The target was a Rad50/SbcC-type AAA domain-containing protein from Bacillota, possibly a single domain of it. The site comprised an exposed strand and the largely hydrophobic helical surface beside it.

Target sequence: MPAISKIRLTNVVYEEGRKRYNDEMFRFDGHNGAILLENGGGKTVLIQTVLQAILPHVDLADRKIKQTLQLENAPAHIAIEWLLNDKPRRYVVTAVSLFMTNNGLDSLRYVYEYNANDPHGIEGIPFVREGKGGKRPAERGEMQDYYHDMKAKSMFARTFATIKEYKAFLEEQYHIIESEWESVVKINSTEGGVEAFFDECKSTNQLFDRLLIPIVESAIVGHDAKLFADMFET

Starting 74-residue minibinder: SSLKFLKFLIKTYKFLKKLRKEVDKMEKEDEEPKYSVIFVYRGFLFPGHNVKSKEVAELVAEKILEFLDELDKE

Backbone model:
Amino acid sequence: MPAISKIRLTNVVYEEGRKRYNDEMFRFDGHNGAILLENGGGKTVLIQTVLQAILPHVDLADRKIKQTLQLENAPAHIAIEWLLNDKPRRYVVTAVSLFMTNNGLDSLRYVYEYNANDPHGIEGIPFVREGKGGKRPAERGEMQDYYHDMKAKSMFARTFATIKEYKAFLEEQYHIIESEWESVVKINSTEGGVEAFFDECKSTNQLFDRLLIPIVESAIVGHDAKLFADMFET
Amino acid sequence: SSLKFLKFLIKTYKFLKKLRKEVDKMEKEDEEPKYSVIFVYRGFLFPGHNVKSKEVAELVAEKILEFLDELDKE
């Protein structure tokens, strides 16, 4: 699993327009991090929104992303820069733009791998455009044109026609594993997070049922089963 | 690997239970939580504790970062 270096949120608007991330950058530079929010500062929205750059259109429990974000006026843009290697310093950005069409929620899905100081890295993606009225979020067509130009310039720039292809590519090329991130979704869908999720598991069978992922089943072999058993003893 | 991820979740659970006991000693029961901490580890985002003061939130963040740094030494 590569480490998160940066998270960029552009035109992430929620609570009927009362709250927003206009163009916010969270910087970790490959280190572990903590984000401190006031309650009412949108912790669940932040997590669900960041998850879009990994699992496009994913919901948390019964919270639909298309109902959480205000997408009528312009797309929301979500990007994660991942640190792939330190020496040489190498990154990949995974970016998803969310928008509404006549057929419902849709998205653009983009990946770009680059070295340090590349002008087209996460900070250089034109999610913000200059207009006569000031700065605005990029439209769907503007991002399509940018990604088309990037694909012409670099073999490391890619777009994906389907969510399935996007997730498969992230897993195969960068070890951003879908089943592990779906477990993160399930944990974040549980009120109280990691602690509450595991407190609710009364047996190994409940753990399997709640996660419903291959990694739990394959991890419960021999010595690892004892680690699980120790977790359930009070 | 998938096994490594699951071991991380179990260690995180044990750590957060211990930390909650420390937070409960610091905070009054009849106050509402005002702050939340989200931690970031190797691409994973997880909700931490909801706490009642900024000072406790900063302490919780510091303790979480120490824990995550120790995990990286493994």

The structures came from a model, and every effect on binding was predicted from them rather than measured.

At the start, the binder's first strand paired with the target's strand around I35 and L37. Its first helix lay across the target's I187, F198 and F228, its second strand reached V184 and N188, and its second helix covered N32 to L36. Each design was made from, and compared with, the best so far, called the parent sequence.

L45I+P47D, on the second strand, left the binder gripping the target more tightly in the prediction. Position 45 traded the target's V50 for I47 and kept its backbone hydrogen bond to N188. The proline had rested against the target's K43, I47 and N188, whereas the aspartate formed a salt bridge with K43 and a backbone hydrogen bond to N188. Pairing with the lysine plausibly helped, though neither edit was tested alone. This became the parent sequence.

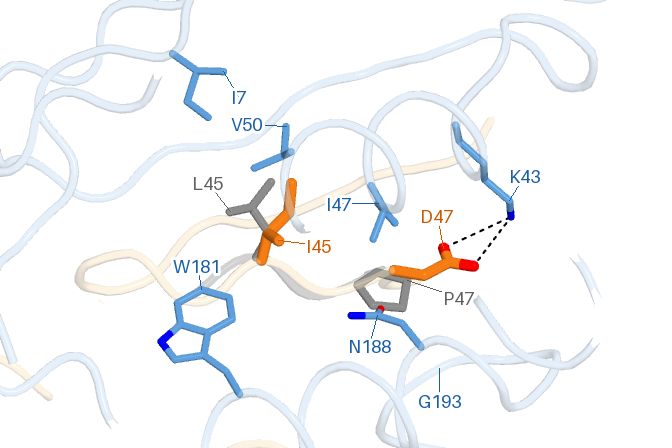
L45I+P47D near the target's K43, I47, V50 and N188, with old side chains gray, new ones orange and target residues blue. Only one of the repeated predictions is pictured each time, with dashes for its possible hydrogen bonds; the text follows the consensus of the predictions, so the two can differ.

With F5E+S36T installed, the design was predicted to be an inferior binder. F5, on the first helix, had nestled against the target's E180, S183 and V184, and glutamate put a negative charge beside E180. On the first strand, T36 kept the pairing with the target's L37 but lost serine's hydrogen bond to K43. Either the repulsion or the lost bond could have contributed, and both edits were dropped.

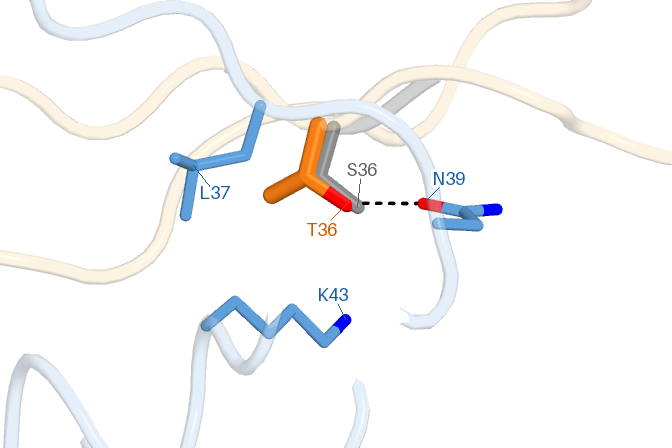
S36T with the target's L37, N39 and K43.

Given N50A, the model expected essentially unaltered binding. This second-strand asparagine had hydrogen-bonded to the target's K43, while alanine made no lasting contact. The bond seemed dispensable, perhaps because the binder's S36 and D47 also engaged that lysine. The parent sequence stayed.

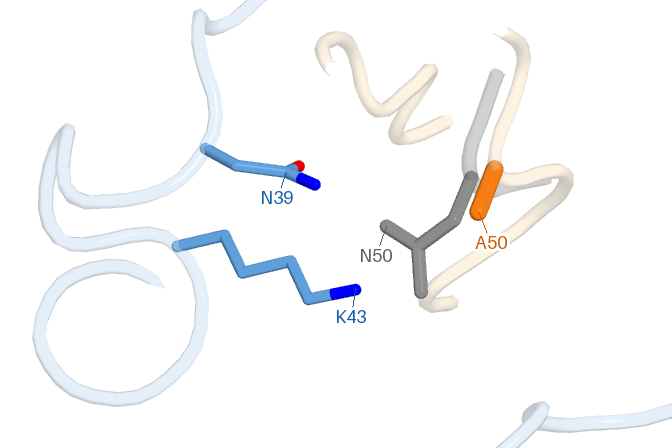
N50A with the target's N39 and K43.

I45R made predicted binding far weaker and was discarded. Isoleucine had leaned on the target's I47, with a backbone hydrogen bond to N188. Arginine lost both and only grazed the target's V184, I187 and I213. The whole binder shifted, and its F5 and L6 lost contacts on the first helix. A long, charged side chain probably could not settle into the hydrophobic space that had accepted leucine and isoleucine.

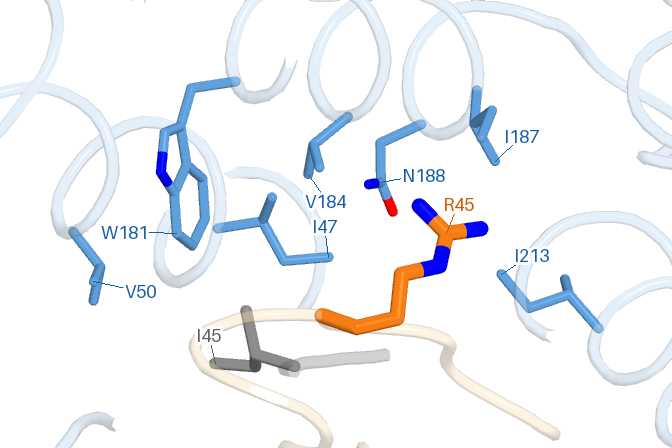
I45R among the target's I47, V184, I187, N188 and I213.

With Y13N+K17N on the first helix, the design was modelled as a roughly equivalent binder. The tyrosine's hydrogen bond and the lysine's salt bridge to the target's D199 both disappeared. N13 still touched the target's F198, and N17 made a backbone hydrogen bond to E195. New packing by the binder's I10 and L16 may have compensated. The pair was not kept.

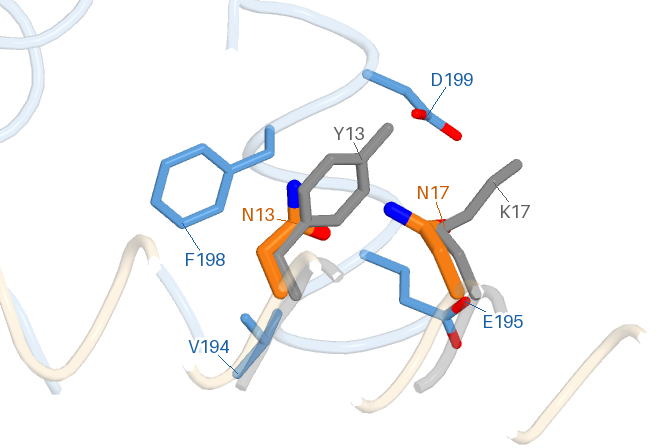
Y13N+K17N with the target's V194, E195, F198 and D199.

For E58D, on the second helix, the model expected little change in binding. Glutamate had lain against the target's L36, which the shorter aspartate scarcely reached. That contact apparently mattered little, and E58 remained.

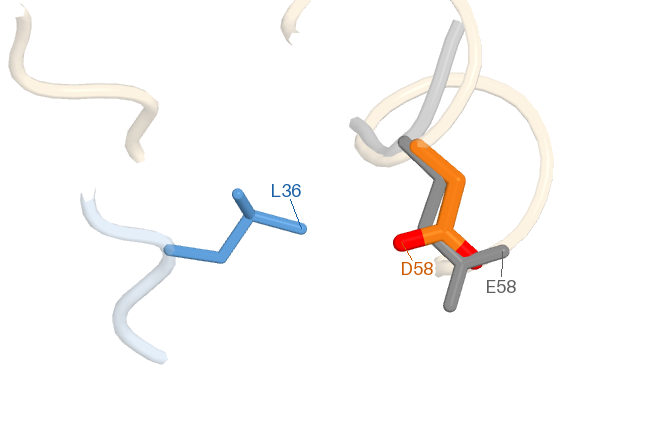
E58D beside the target's L36.

L16F left the binder holding the target about as tightly, by prediction. The first-helix leucine had contacted the target's V194, while the larger ring only brushed V194 and E195. The added bulk found no snug fit and was not retained.

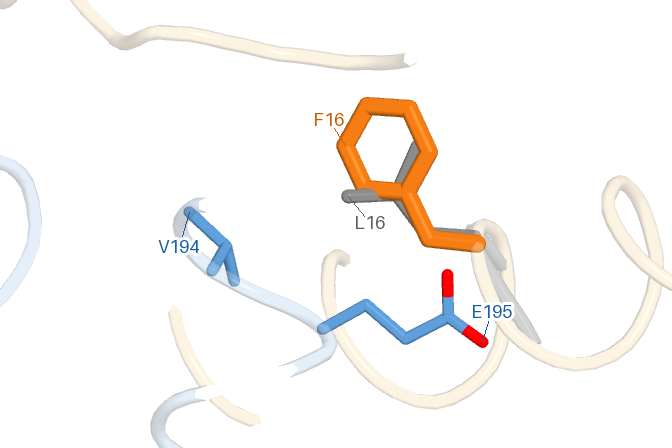
L16F with the target's V194 and E195.

L3H+R42F yielded a comparable binder in the model. Position 3, early in the first helix, made only glancing contact with either side chain. In the loop between the strands, R42 had a backbone hydrogen bond to the target's N32, and phenylalanine rested on M1 instead. The exchange may have been roughly even, and the parent sequence stood.

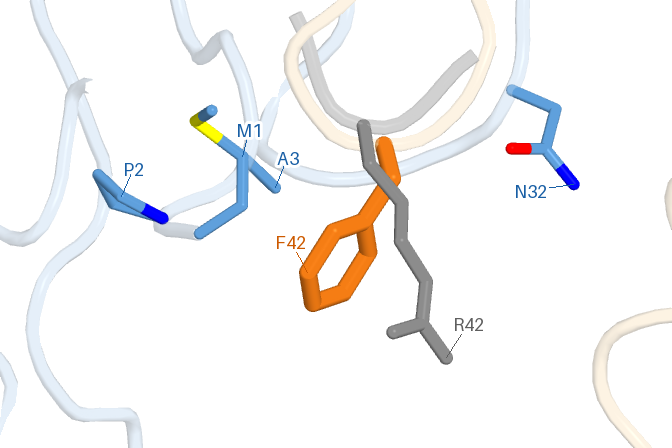
R42F with the target's M1, P2, A3 and N32.

Given L9E+L65N, the model expected diminished binding. L9, on the first helix, had sat against the target's I187 and F198. Glutamate stayed there and added a hydrogen bond to S183, but placed a charge on a greasy surface. L65, on the second helix, had covered the target's N32, G33 and A34, while asparagine offered only a hydrogen bond to the A34 backbone. The new bonds probably did not repay the loss of hydrophobic burial, although the cost could not be assigned to either edit. Both were dropped.

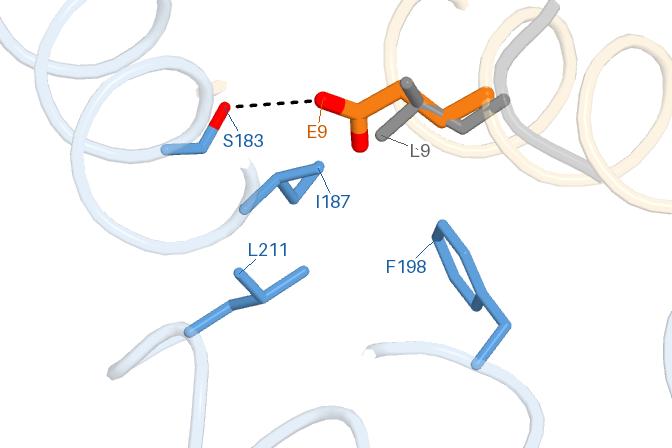
L9E with the target's S183, I187, F198 and L211.

Y41Q, at the end of the first strand, left predicted binding about as tight as before. Tyrosine had lain against the target's N32, and glutamine hardly met it, suggesting that the ring's contact added little. The edit was not carried forward.

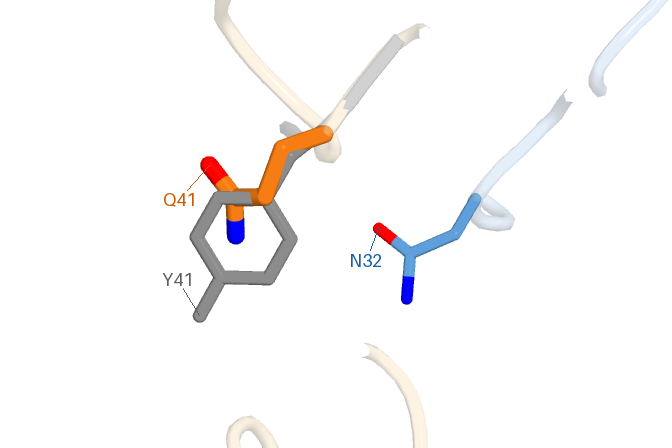
Y41Q beside the target's N32.

With L6V installed, the computed result was an equivalent binder. On the first helix, leucine had reached the target's V216 and F228, while valine settled against L212. This broad hydrophobic patch seemed to accept either aliphatic side chain. L6 stayed.

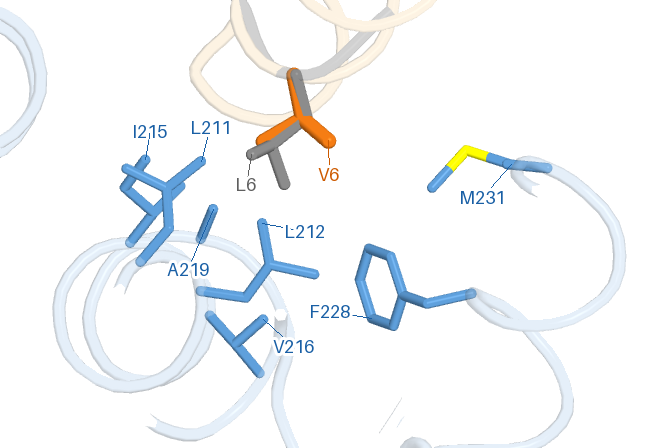
L6V with the target's L212, V216 and F228.

Given F44G, on the second strand, the model expected improved binding. Phenylalanine had contacted the target's M1, E180, W181 and V184, whereas glycine only skimmed W181 and V184. The binder's V40 gained contact with the target's I4, but that had also happened in designs with no benefit, so the contacts did not explain the result. Removing the ring may have eased crowding. This became the parent sequence.

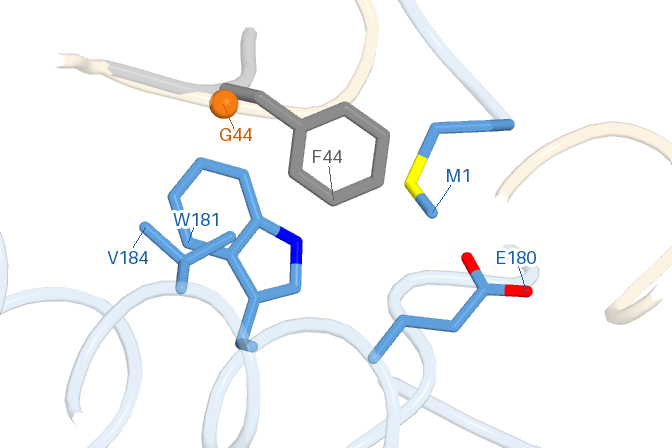
F44G with the target's M1, E180, W181 and V184.

R20I+L65A made the binder's predicted hold far weaker. On the first helix, isoleucine still touched the target's E195 but could not form arginine's salt bridge. On the second, alanine lost leucine's cover over the target's N32, G33 and A34. Both designs that replaced L65 had now fared worse, which suggested a need for its hydrophobic bulk, but each carried another edit. The pair was rejected.

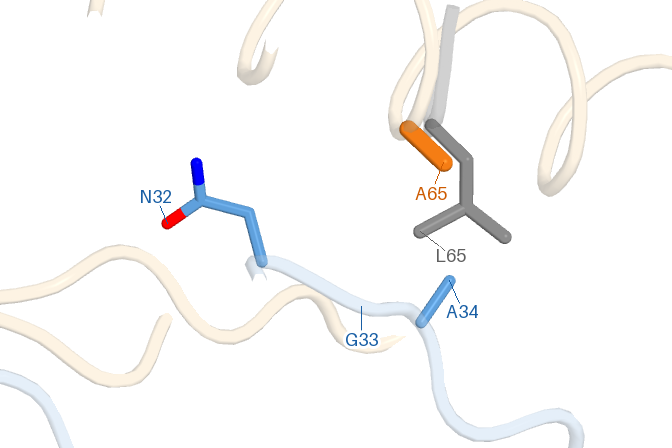
L65A with the target's N32, G33 and A34.

With I38L on the first strand, the design was predicted to be a similar binder. Both isomers paired through the backbone with the target's I35 and rested against K43 and I47, so the branching seemed unimportant. The parent sequence was unchanged.

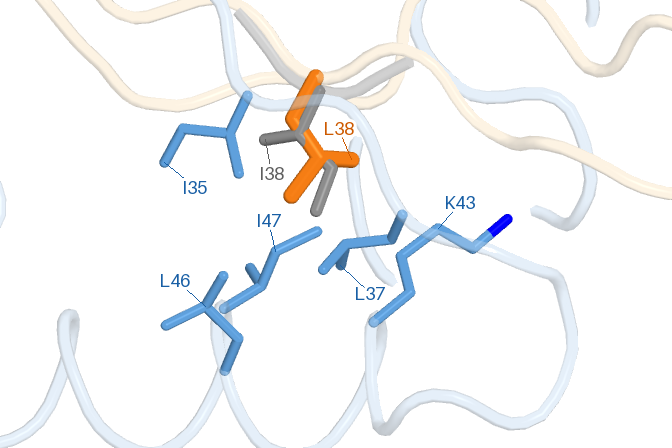
I38L with the target's I35, K43 and I47.

Given Y41G, the model expected greatly improved binding. Tyrosine's packing against the target's N32 dwindled to a faint touch, while the binder's F5 gained the target's M1 and its S2 lost I215. These small changes did not account for so large an effect. Glutamine had also given up the ring without benefit, so glycine's backbone freedom next to the loop may have mattered, possibly together with G44, which the glutamine design lacked. The edit was kept.

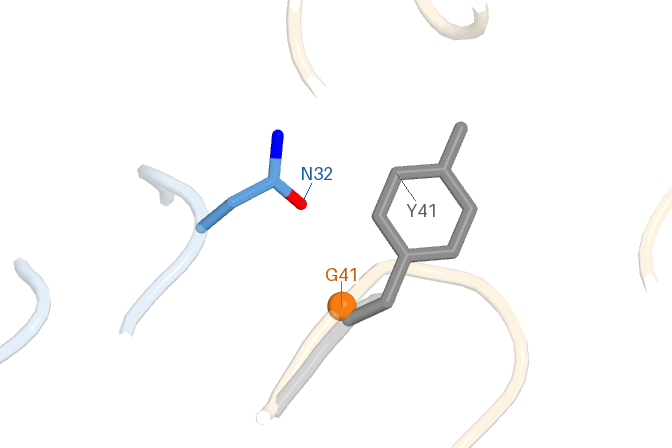
Y41G beside the target's N32.

That design was the best overall. It carried Y41G+F44G+L45I+P47D, had a confidently modelled interface, and was predicted to bind far better than the starting sequence.

Final sequence: SSLKFLKFLIKTYKFLKKLRKEVDKMEKEDEEPKYSVIFVGRGGIFDGHNVKSKEVAELVAEKILEFLDELDKE

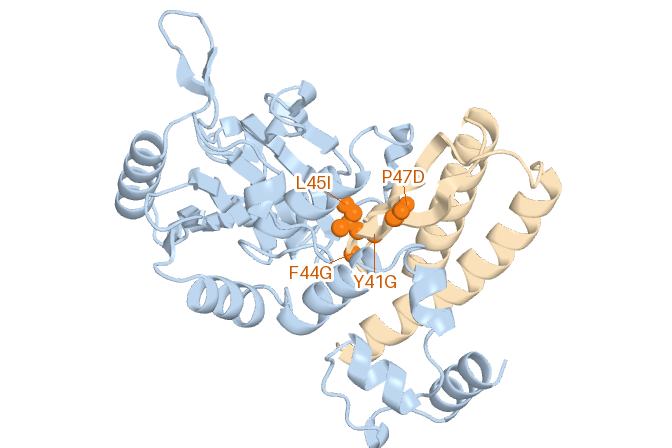
The final complex, with the target pale blue, the binder pale orange and the side chains that differ from the start as orange spheres.

The predictions favored a binder that paired its first strand with the target's G33 to N39 and laid hydrophobic side chains on the neighboring helices. Binder positions 5, 6, 9 and 10 supplied these along the first helix, facing the target's V184, I187, F198 and F228, with I38, I45 and F46 adding more from the strands. Modest aliphatic swaps were tolerated at positions 6 and 38. The favored designs also had D47 and S36 at the target's K43, R20 at its E195 and L65 over its N32 to A34, although the evidence for each came from paired edits. Glycine was preferred to the aromatic rings at binder positions 41 and 44, while positions 13, 17, 50 and 58 were forgiving of the shorter side chains tried.

The clearest thing to avoid was arginine at binder position 45. Less certainly, the predictions argued against acidic residues at positions 5 and 9, a small or polar residue at 65, and giving up the salt bridge at 20.